The target is an acyl-CoA thioesterase from Burkholderiales, or possibly one domain of it. The site runs along an exposed β-strand and takes in a neighboring helix and nearby loops.

Target sequence: MRLDIPEHKILVHELSMPIMWGDMDALGHVNNTVYFKYMEQARVTWIEAISGSVDGRDEGPVIANAFFNFYRPLVFPGDLVVKLYVADPGRTSIDTFVTIERSDEPGSPYAAGGATLVWVSSAEGRPVPLPEPIRALKGTPALPASDAPPALPGK

The starting design is an 89-residue minibinder: SKSRTFQLDDDETVKATLDDDGLLQIEVLNDDGDIQGMFFFFPYDGDDEPPFVSPNGNFYFQNVDDFEELFDNEEDLAEFLKELIEDDD

In silico complex, binder last:
Amino acid sequence: MRLDIPEHKILVHELSMPIMWGDMDALGHVNNTVYFKYMEQARVTWIEAISGSVDGRDEGPVIANAFFNFYRPLVFPGDLVVKLYVADPGRTSIDTFVTIERSDEPGSPYAAGGATLVWVSSAEGRPVPLPEPIRALKGTPALPASDAPPALPGK
Amino acid sequence: SKSRTFQLDDDETVKATLDDDGLLQIEVLNDDGDIQGMFFFFPYDGDDEPPFVSPNGNFYFQNVDDFEELFDNEEDLAEFLKELIEDDD
Repeated sequence: MRLDIPEHKILVHELSMPIMWGDMDALGHVNNTVYFKYMEQARVTWIEAISGSVDGRDEGPVIANAFFNFYRPLVFPGDLVVKLYVADPGRTSIDTFVTIERSDEPGSPYAAGGATLVWVSSAEGRPVPLPEPIRALKGTPALPASDAPPALPGK
Repeated sequence: SKSRTFQLDDDETVKATLDDDGLLQIEVLNDDGDIQGMFFFFPYDGDDEPPFVSPNGNFYFQNVDDFEELFDNEEDLAEFLKELIEDDD
């Protein structure tokens, strides 16, 4: 099963959250579509942390694609950690990747996936340049896998 | 919506679905019917040319007509799914 997650990527955000009972499907595992909600939550909290509120802005990210590879089923109860990575920033787009781990099993992902984000203007209906905090990531040397997230500019 | 199912090999089934809004959904299932992977490709609906394939080649933006043309040719769709799913090994 492939869509490749690059070896050289930058960890930019972590989100810890409980596995909710309502996330279970009839088979007793987290429904596969719910993983995309975990990814979305990590993405939104990351963007809010670096750019402020996303509400009411003309320019914002849209998803061109999204995917997950499912390695092991998640089950309630427990806590999970979504690690969010970025790679290959372009002028208007950036690739993001996530891993989903249980907090009591660090380093052993249950699933991994990603999404390509494109910044667009709602008013103009066209792509726009990435926001400055994300553009600043272009100047950071890519290093092999690291446990520590890179420092955000001015934070 | 349209749906096509392909056997990649004895152990993997791929189901592709194109809905009426142009969303392309792909599921990869094992012999037991468990979903091992899911992919979503969203159609581009802007007024200009669609954006390029992502910088690392993991995805591309297509307009709705491109997804419909892909879905109407089963050989092209099967080749696209094989390239998307198969390992380099």

All structures and binding effects here come from computation, not experiment. Each trial makes substitutions in the reference, the best binder so far. Residues are the binder's unless marked as the target's.

## Trial 1

Q36 pairs its backbone with target F70, Y44 grazes target G125 to P127, and L84 brushes target R2 and L3. Is Q36->N + Y44->R + L84->F predicted to improve binding or set it back?

It is a large predicted setback. No reliable bound arrangement emerges, so the contacts cannot show which substitution is responsible.

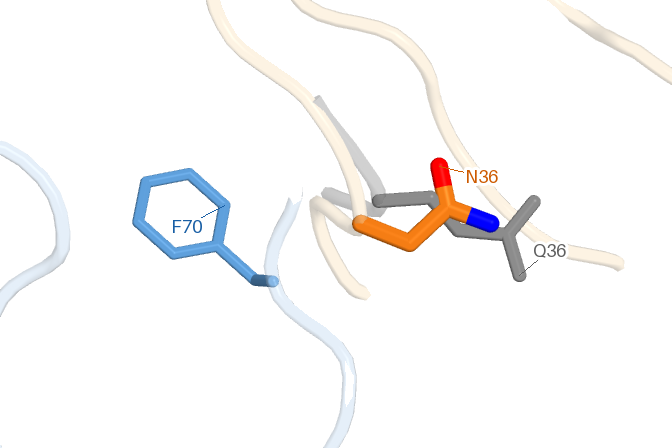
Q36->N beside target F70, with the old side chain gray, the new one orange and target residues blue. Only one of the repeated predictions is pictured each time, with dashes for its possible hydrogen bonds; the description keeps to bonds found in a majority of the models.

## Trial 2

N56 hydrogen-bonds to target D95, and I85 makes a backbone bond with target R2. Could N56->L + I85->V cost the binder some grip?

Yes, the predicted grip loosens. The binder moves, L56 finds no lasting partner, V85 only skims target R2, and P55 leaves target D88. Leucine's side chain cannot hydrogen-bond to aspartate, which may contribute.

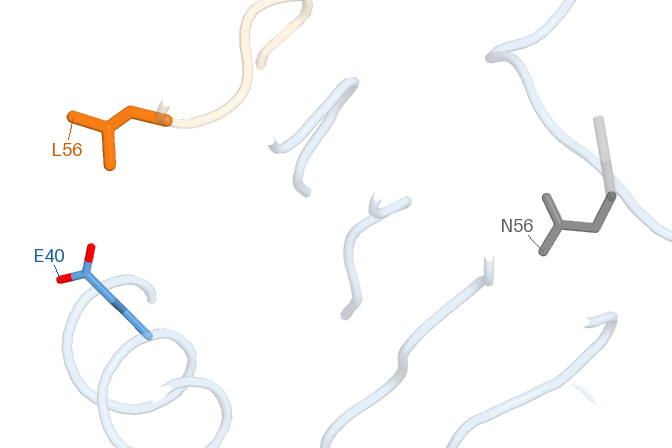
N56->L with target E40, the old binder overlaid on the new pose.

## Trial 3

F61 rests against target A64, and D87 lightly touches target M1. How does F61->V + D87->L compare with the reference in predicted affinity?

It falls short. Neither new residue holds a contact, and the binder repositions. P51 reaches target V118, but F42 loses its packing against target A64 and N56 its bonds to target D95. Valine may be too short to replace the ring.

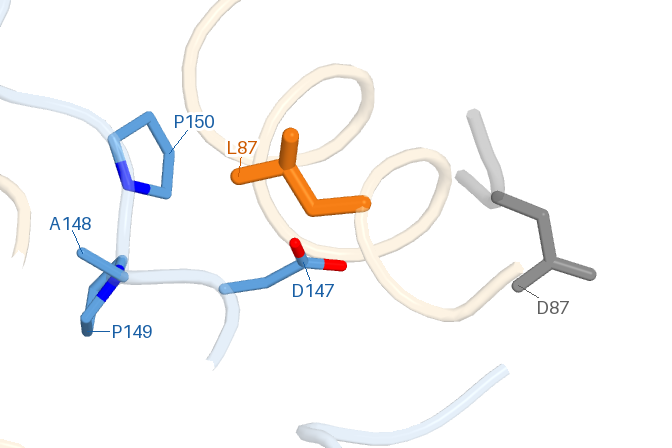
D87->L with target D147 to P150, the old binder overlaid on the new pose.

## Trial 4

Consider V28->Y + N58->I, where V28 has no stable target contact and N58 lies against target L3. Does it raise, lower or preserve predicted binding?

It lowers it. In an altered pose, Y28 grazes target R2, I58 brushes target L152 and K155, and N56 no longer nestles against target D95. Firm contacts seem to be traded for glancing ones.

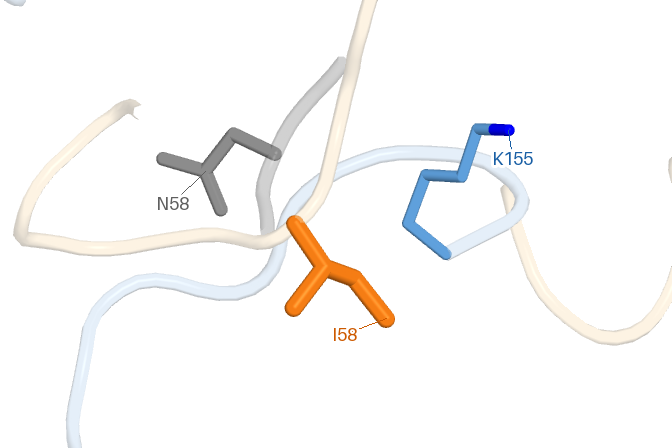
N58->I with target K155, the old binder overlaid on the new pose.

## Trial 5

Q36 and M38 pair with the backbone of target F70 and F68, respectively. M38 also fits against target T33, F36 and F70, while D87 skims target M1. Is Q36->F + M38->Y + D87->W neutral for binding?

No, it is predicted to be highly detrimental, and no trustworthy complex forms. Rigid rings may crowd a surface that flexible methionine fits, though no substitution is isolated.

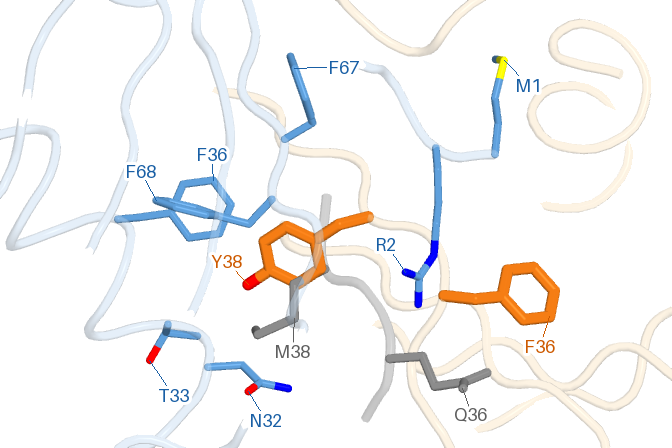
M38->Y and Q36->F with target residues including T33, F36 and F68.

## Trial 6

Y44 grazes target G125 to P127, D48 brushes target R126, and N63 has no lasting target contact. Is Y44->W + D48->E + N63->T a predicted improvement or a regression?

An improvement, and this variant becomes the reference. W44 settles against target V120, while E48 and T63 engage the target no more than their predecessors. The larger indole plausibly buries more nonpolar surface, but the credit belongs to the set. The gain comes despite P55 leaving target D88 and N56 losing its packing and backbone bond with target D95.

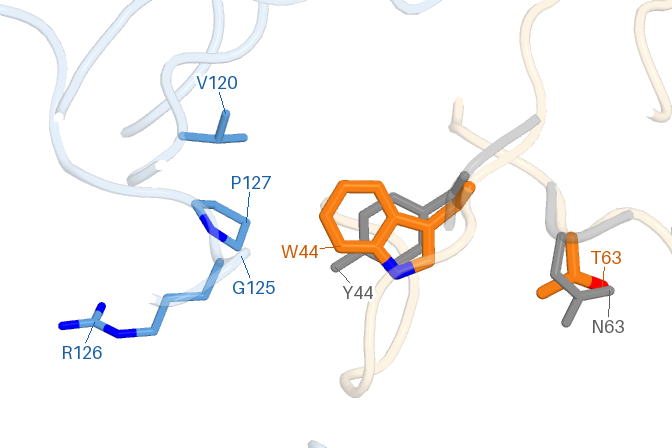
Y44->W and N63->T with target V120, G125, R126 and P127.

## Trial 7

M38 contacts target F36 and F70, F40 leans on target F36, and both pair with the target strand. S54 just reaches target S93. Could M38->Y + F40->E + S54->Q weaken the binder's hold?

Yes, the predicted hold weakens sharply, leaving no credible docking. Burying glutamate against an aromatic patch is probably costly, and tyrosine at 38 is again a suspect.

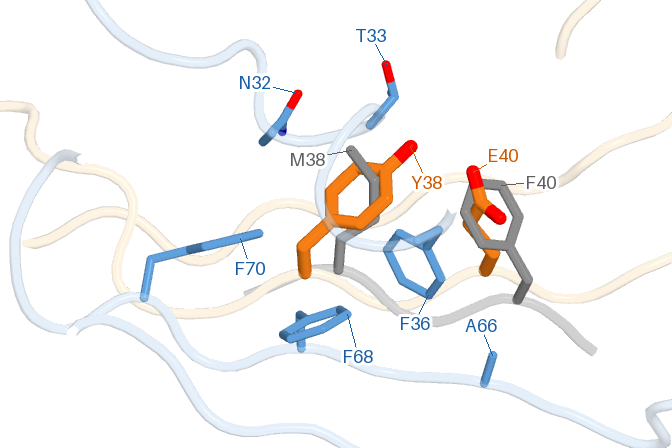
M38->Y and F40->E with target residues including F36, F68 and F70.

## Trial 8

F39 sits against target L3 and F67, and V53 has no stable target partner. Where does F39->L + V53->Y stand against the reference in predicted affinity?

It matches the reference closely and is not kept. L39 retains both partners and adds target M1, while Y53 grazes target S93. Position 39 apparently can do without a ring if it stays large and hydrophobic.

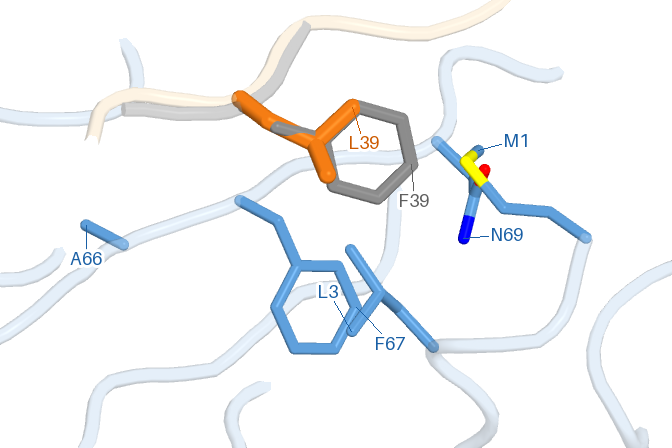
F39->L with target residues including M1, L3 and F67.

## Trial 9

F42 covers target I63 to N65 and pairs with the backbone of target A64, while P51 brushes target P127. Does F42->Y + P51->D raise, lower or preserve predicted binding?

It raises it, and the variant becomes the reference. D51 forms a salt bridge with target R91 and a backbone hydrogen bond to target T92. Y42 keeps the strand pairing but lets go of target N65. I35 also gains target N32, and P50 gains target V118. Charge pairing is the likeliest explanation, though neither substitution is tried alone.

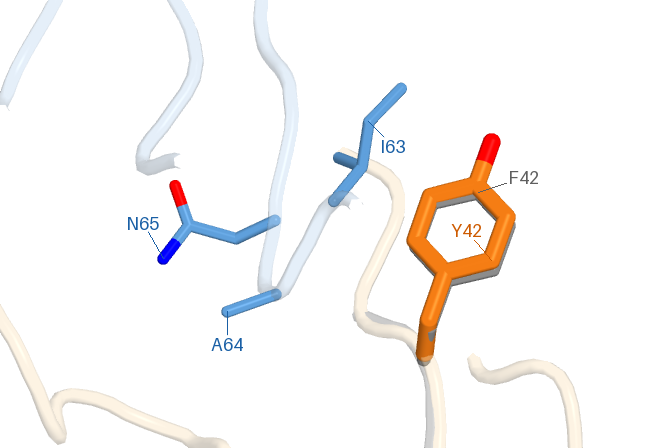
F42->Y with target I63, A64 and N65.

## Trial 10

D10 makes no steady target contact, V53 now rests on target G90, and D87 skims target R2. Is D10->E + V53->A + D87->L a neutral change?

No, it is predicted to be detrimental. E10 remains unengaged, A53 meets target D88 and makes a backbone bond to target S93, and L87 lies against target R2. These contacts do not explain the decline.

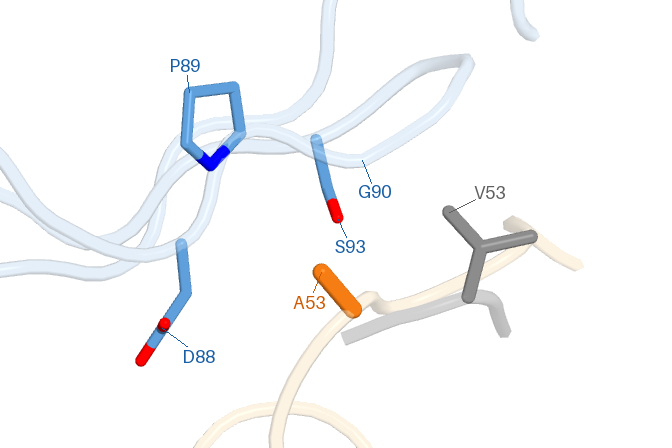
V53->A with target D88, P89, G90 and S93, the old binder overlaid on the new pose.

## Trial 11

M38 fits against target T33, F36 and F70, and F41 against target N65. Is M38->W + F41->W a step forward or back for predicted binding?

A large step back. Both tryptophans keep the old contacts, and W38 adds target N32 while I35 loses it. The contacts alone do not account for so large a drop, but the extra bulk may strain the fit.

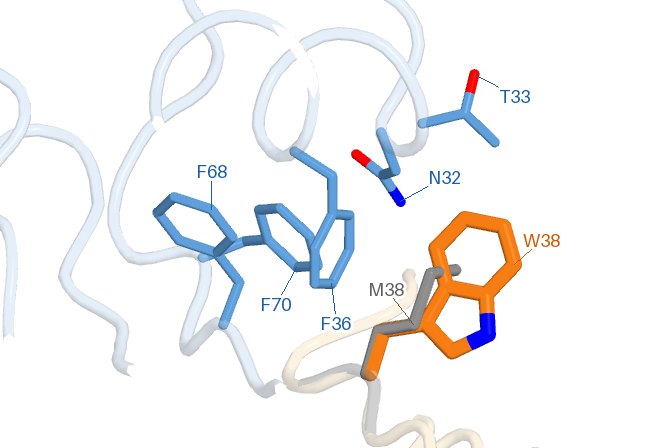
M38->W with target N32, T33, F36, F68 and F70.

## Trial 12

M38 contacts target T33, F36 and F70, F39 touches target M1, L3 and F67, and F40 meets target F36. Could M38->F + F39->V + F40->V cost some grip?

Yes, the modelled grip loosens. Backbone pairing survives and V39 keeps its partners, but F38 loses target T33 and F70, V40 loses target F36, and I35 leaves target N32. Strand pairing seems to need well-fitted side chains around it.

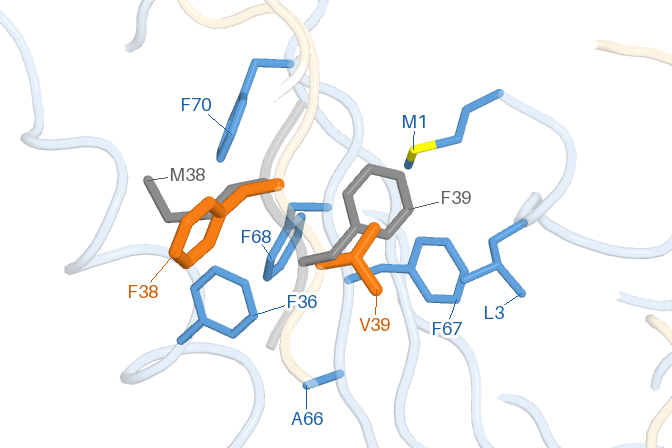
M38->F and F39->V with target residues including L3, F36, F67 and F70.

## Trial 13

N56 now only grazes target D95 and T116, F59 lies on target P149 and P150, and I85 brushes target M1 and R2. How does N56->F + F59->M + I85->E compare in predicted affinity?

It trails the reference. The binder resettles, with F56 against target L3, E85 and L84 against target M1, and D51 bonding to the backbone of target R91. M59 holds no contact. Aromatic rings stack well on proline, so losing F59 may outweigh these gains.

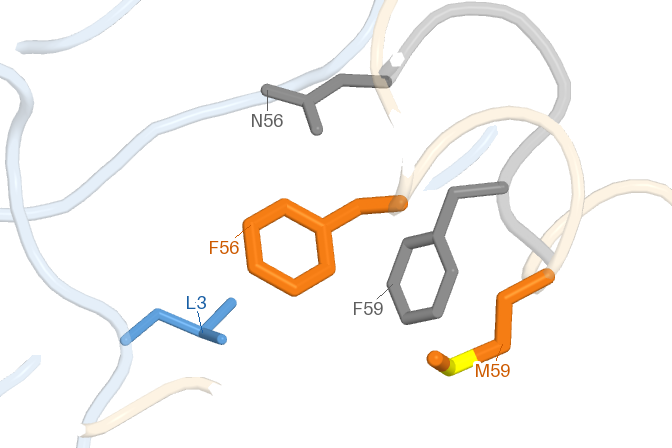
N56->F and F59->M with target L3, the old binder overlaid on the new pose.

## Trial 14

Q62 touches target L152, E83 touches target P150, and L84 rests on target L3 while bonding to the backbone of target R2. Does Q62->I + E83->R + L84->Q raise, lower or preserve predicted binding?

It lowers it. The binder slides, I62 and R83 disengage, Q84 merely skims target R2, and I35 leaves target N32. New contacts from F52, F61 and D87 apparently cannot make up for a weaker hold on both ends of the target chain.

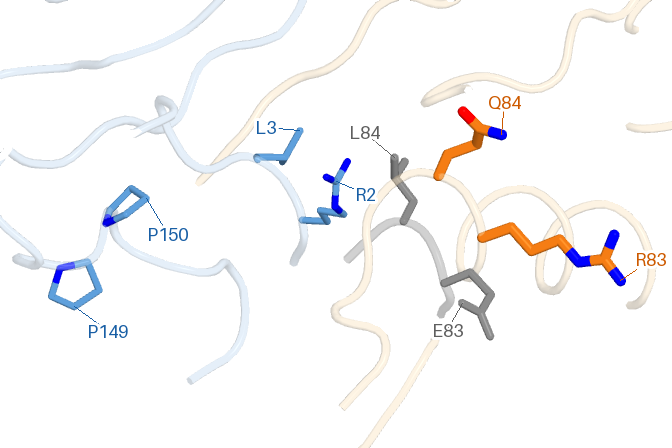
L84->Q and E83->R with target R2, L3, P149 and P150.

## Trial 15

I35 sits against target N32 and F70, E48 grazes target G125 to P127, and L84 holds target R2 and L3. Is I35->Y + E48->I + L84->M neutral for binding?

No, the predicted damage is large. No dependable complex remains to reveal the cause, although tyrosine might crowd the space that I35 fills.

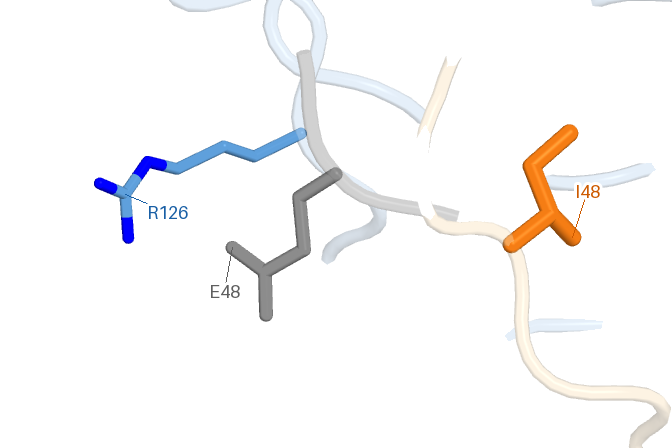
E48->I with target R126, the variant overlaid on the earlier design's pose.

## Trial 16

F39 contacts target M1, L3 and F67, and F40 leans on target F36. Is F39->H + F40->I expected to improve or worsen binding?

It is expected to worsen it. H39 loses target M1, I40 keeps the old contacts, and Y42 regains target N65. Polar histidine may suit this greasy patch poorly, or isoleucine may cover target F36 less well than a ring.

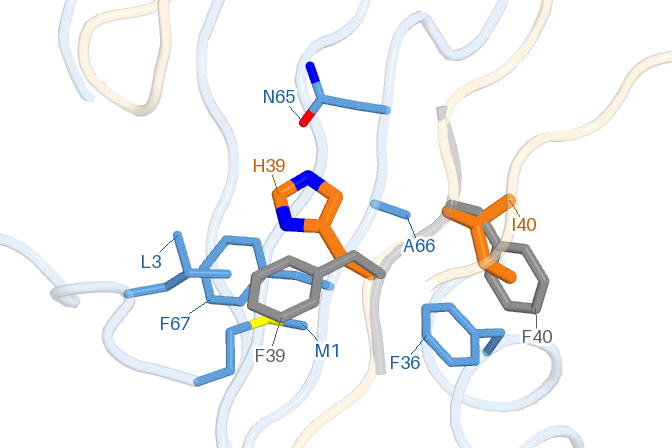
F39->H and F40->I with target residues including M1, L3, F36 and F67.

## The resulting design

The best design is that of trial 9, carrying F42->Y + Y44->W + D48->E + P51->D + N63->T. It is predicted to bind far better than the start, with a confidently modelled interface.

Final sequence: SKSRTFQLDDDETVKATLDDDGLLQIEVLNDDGDIQGMFFFYPWDGDEEPDFVSPNGNFYFQTVDDFEELFDNEEDLAEFLKELIEDDD

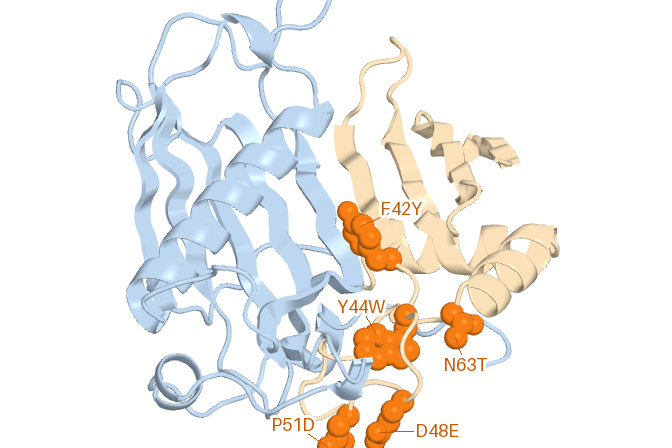
The final complex, with the target pale blue, the binder pale orange and side chains that differ from the start as orange spheres.

## What this target wants

The predictions favor a binder strand whose positions 36, 38, 40 and 42 pair with the backbone of target F70, F68, A66 and A64. Along it, they favor flexible methionine at 38, phenylalanine or leucine at 39, phenylalanine at 40 against target F36, and an aromatic ring at 42.

Beyond the strand, the favored design places tryptophan at 44 against target V120 and P127, and aspartate at 51 against target R91. It keeps I35 by target F70, F61 on target A64, F59 on target P149 and P150, and L84 by target L3.

The predictions disfavor rings at 38, small or charged residues at 40, and replacing L84. Because substitutions always come in groups, these preferences are inferences, and added contacts alone do not guarantee better predicted binding.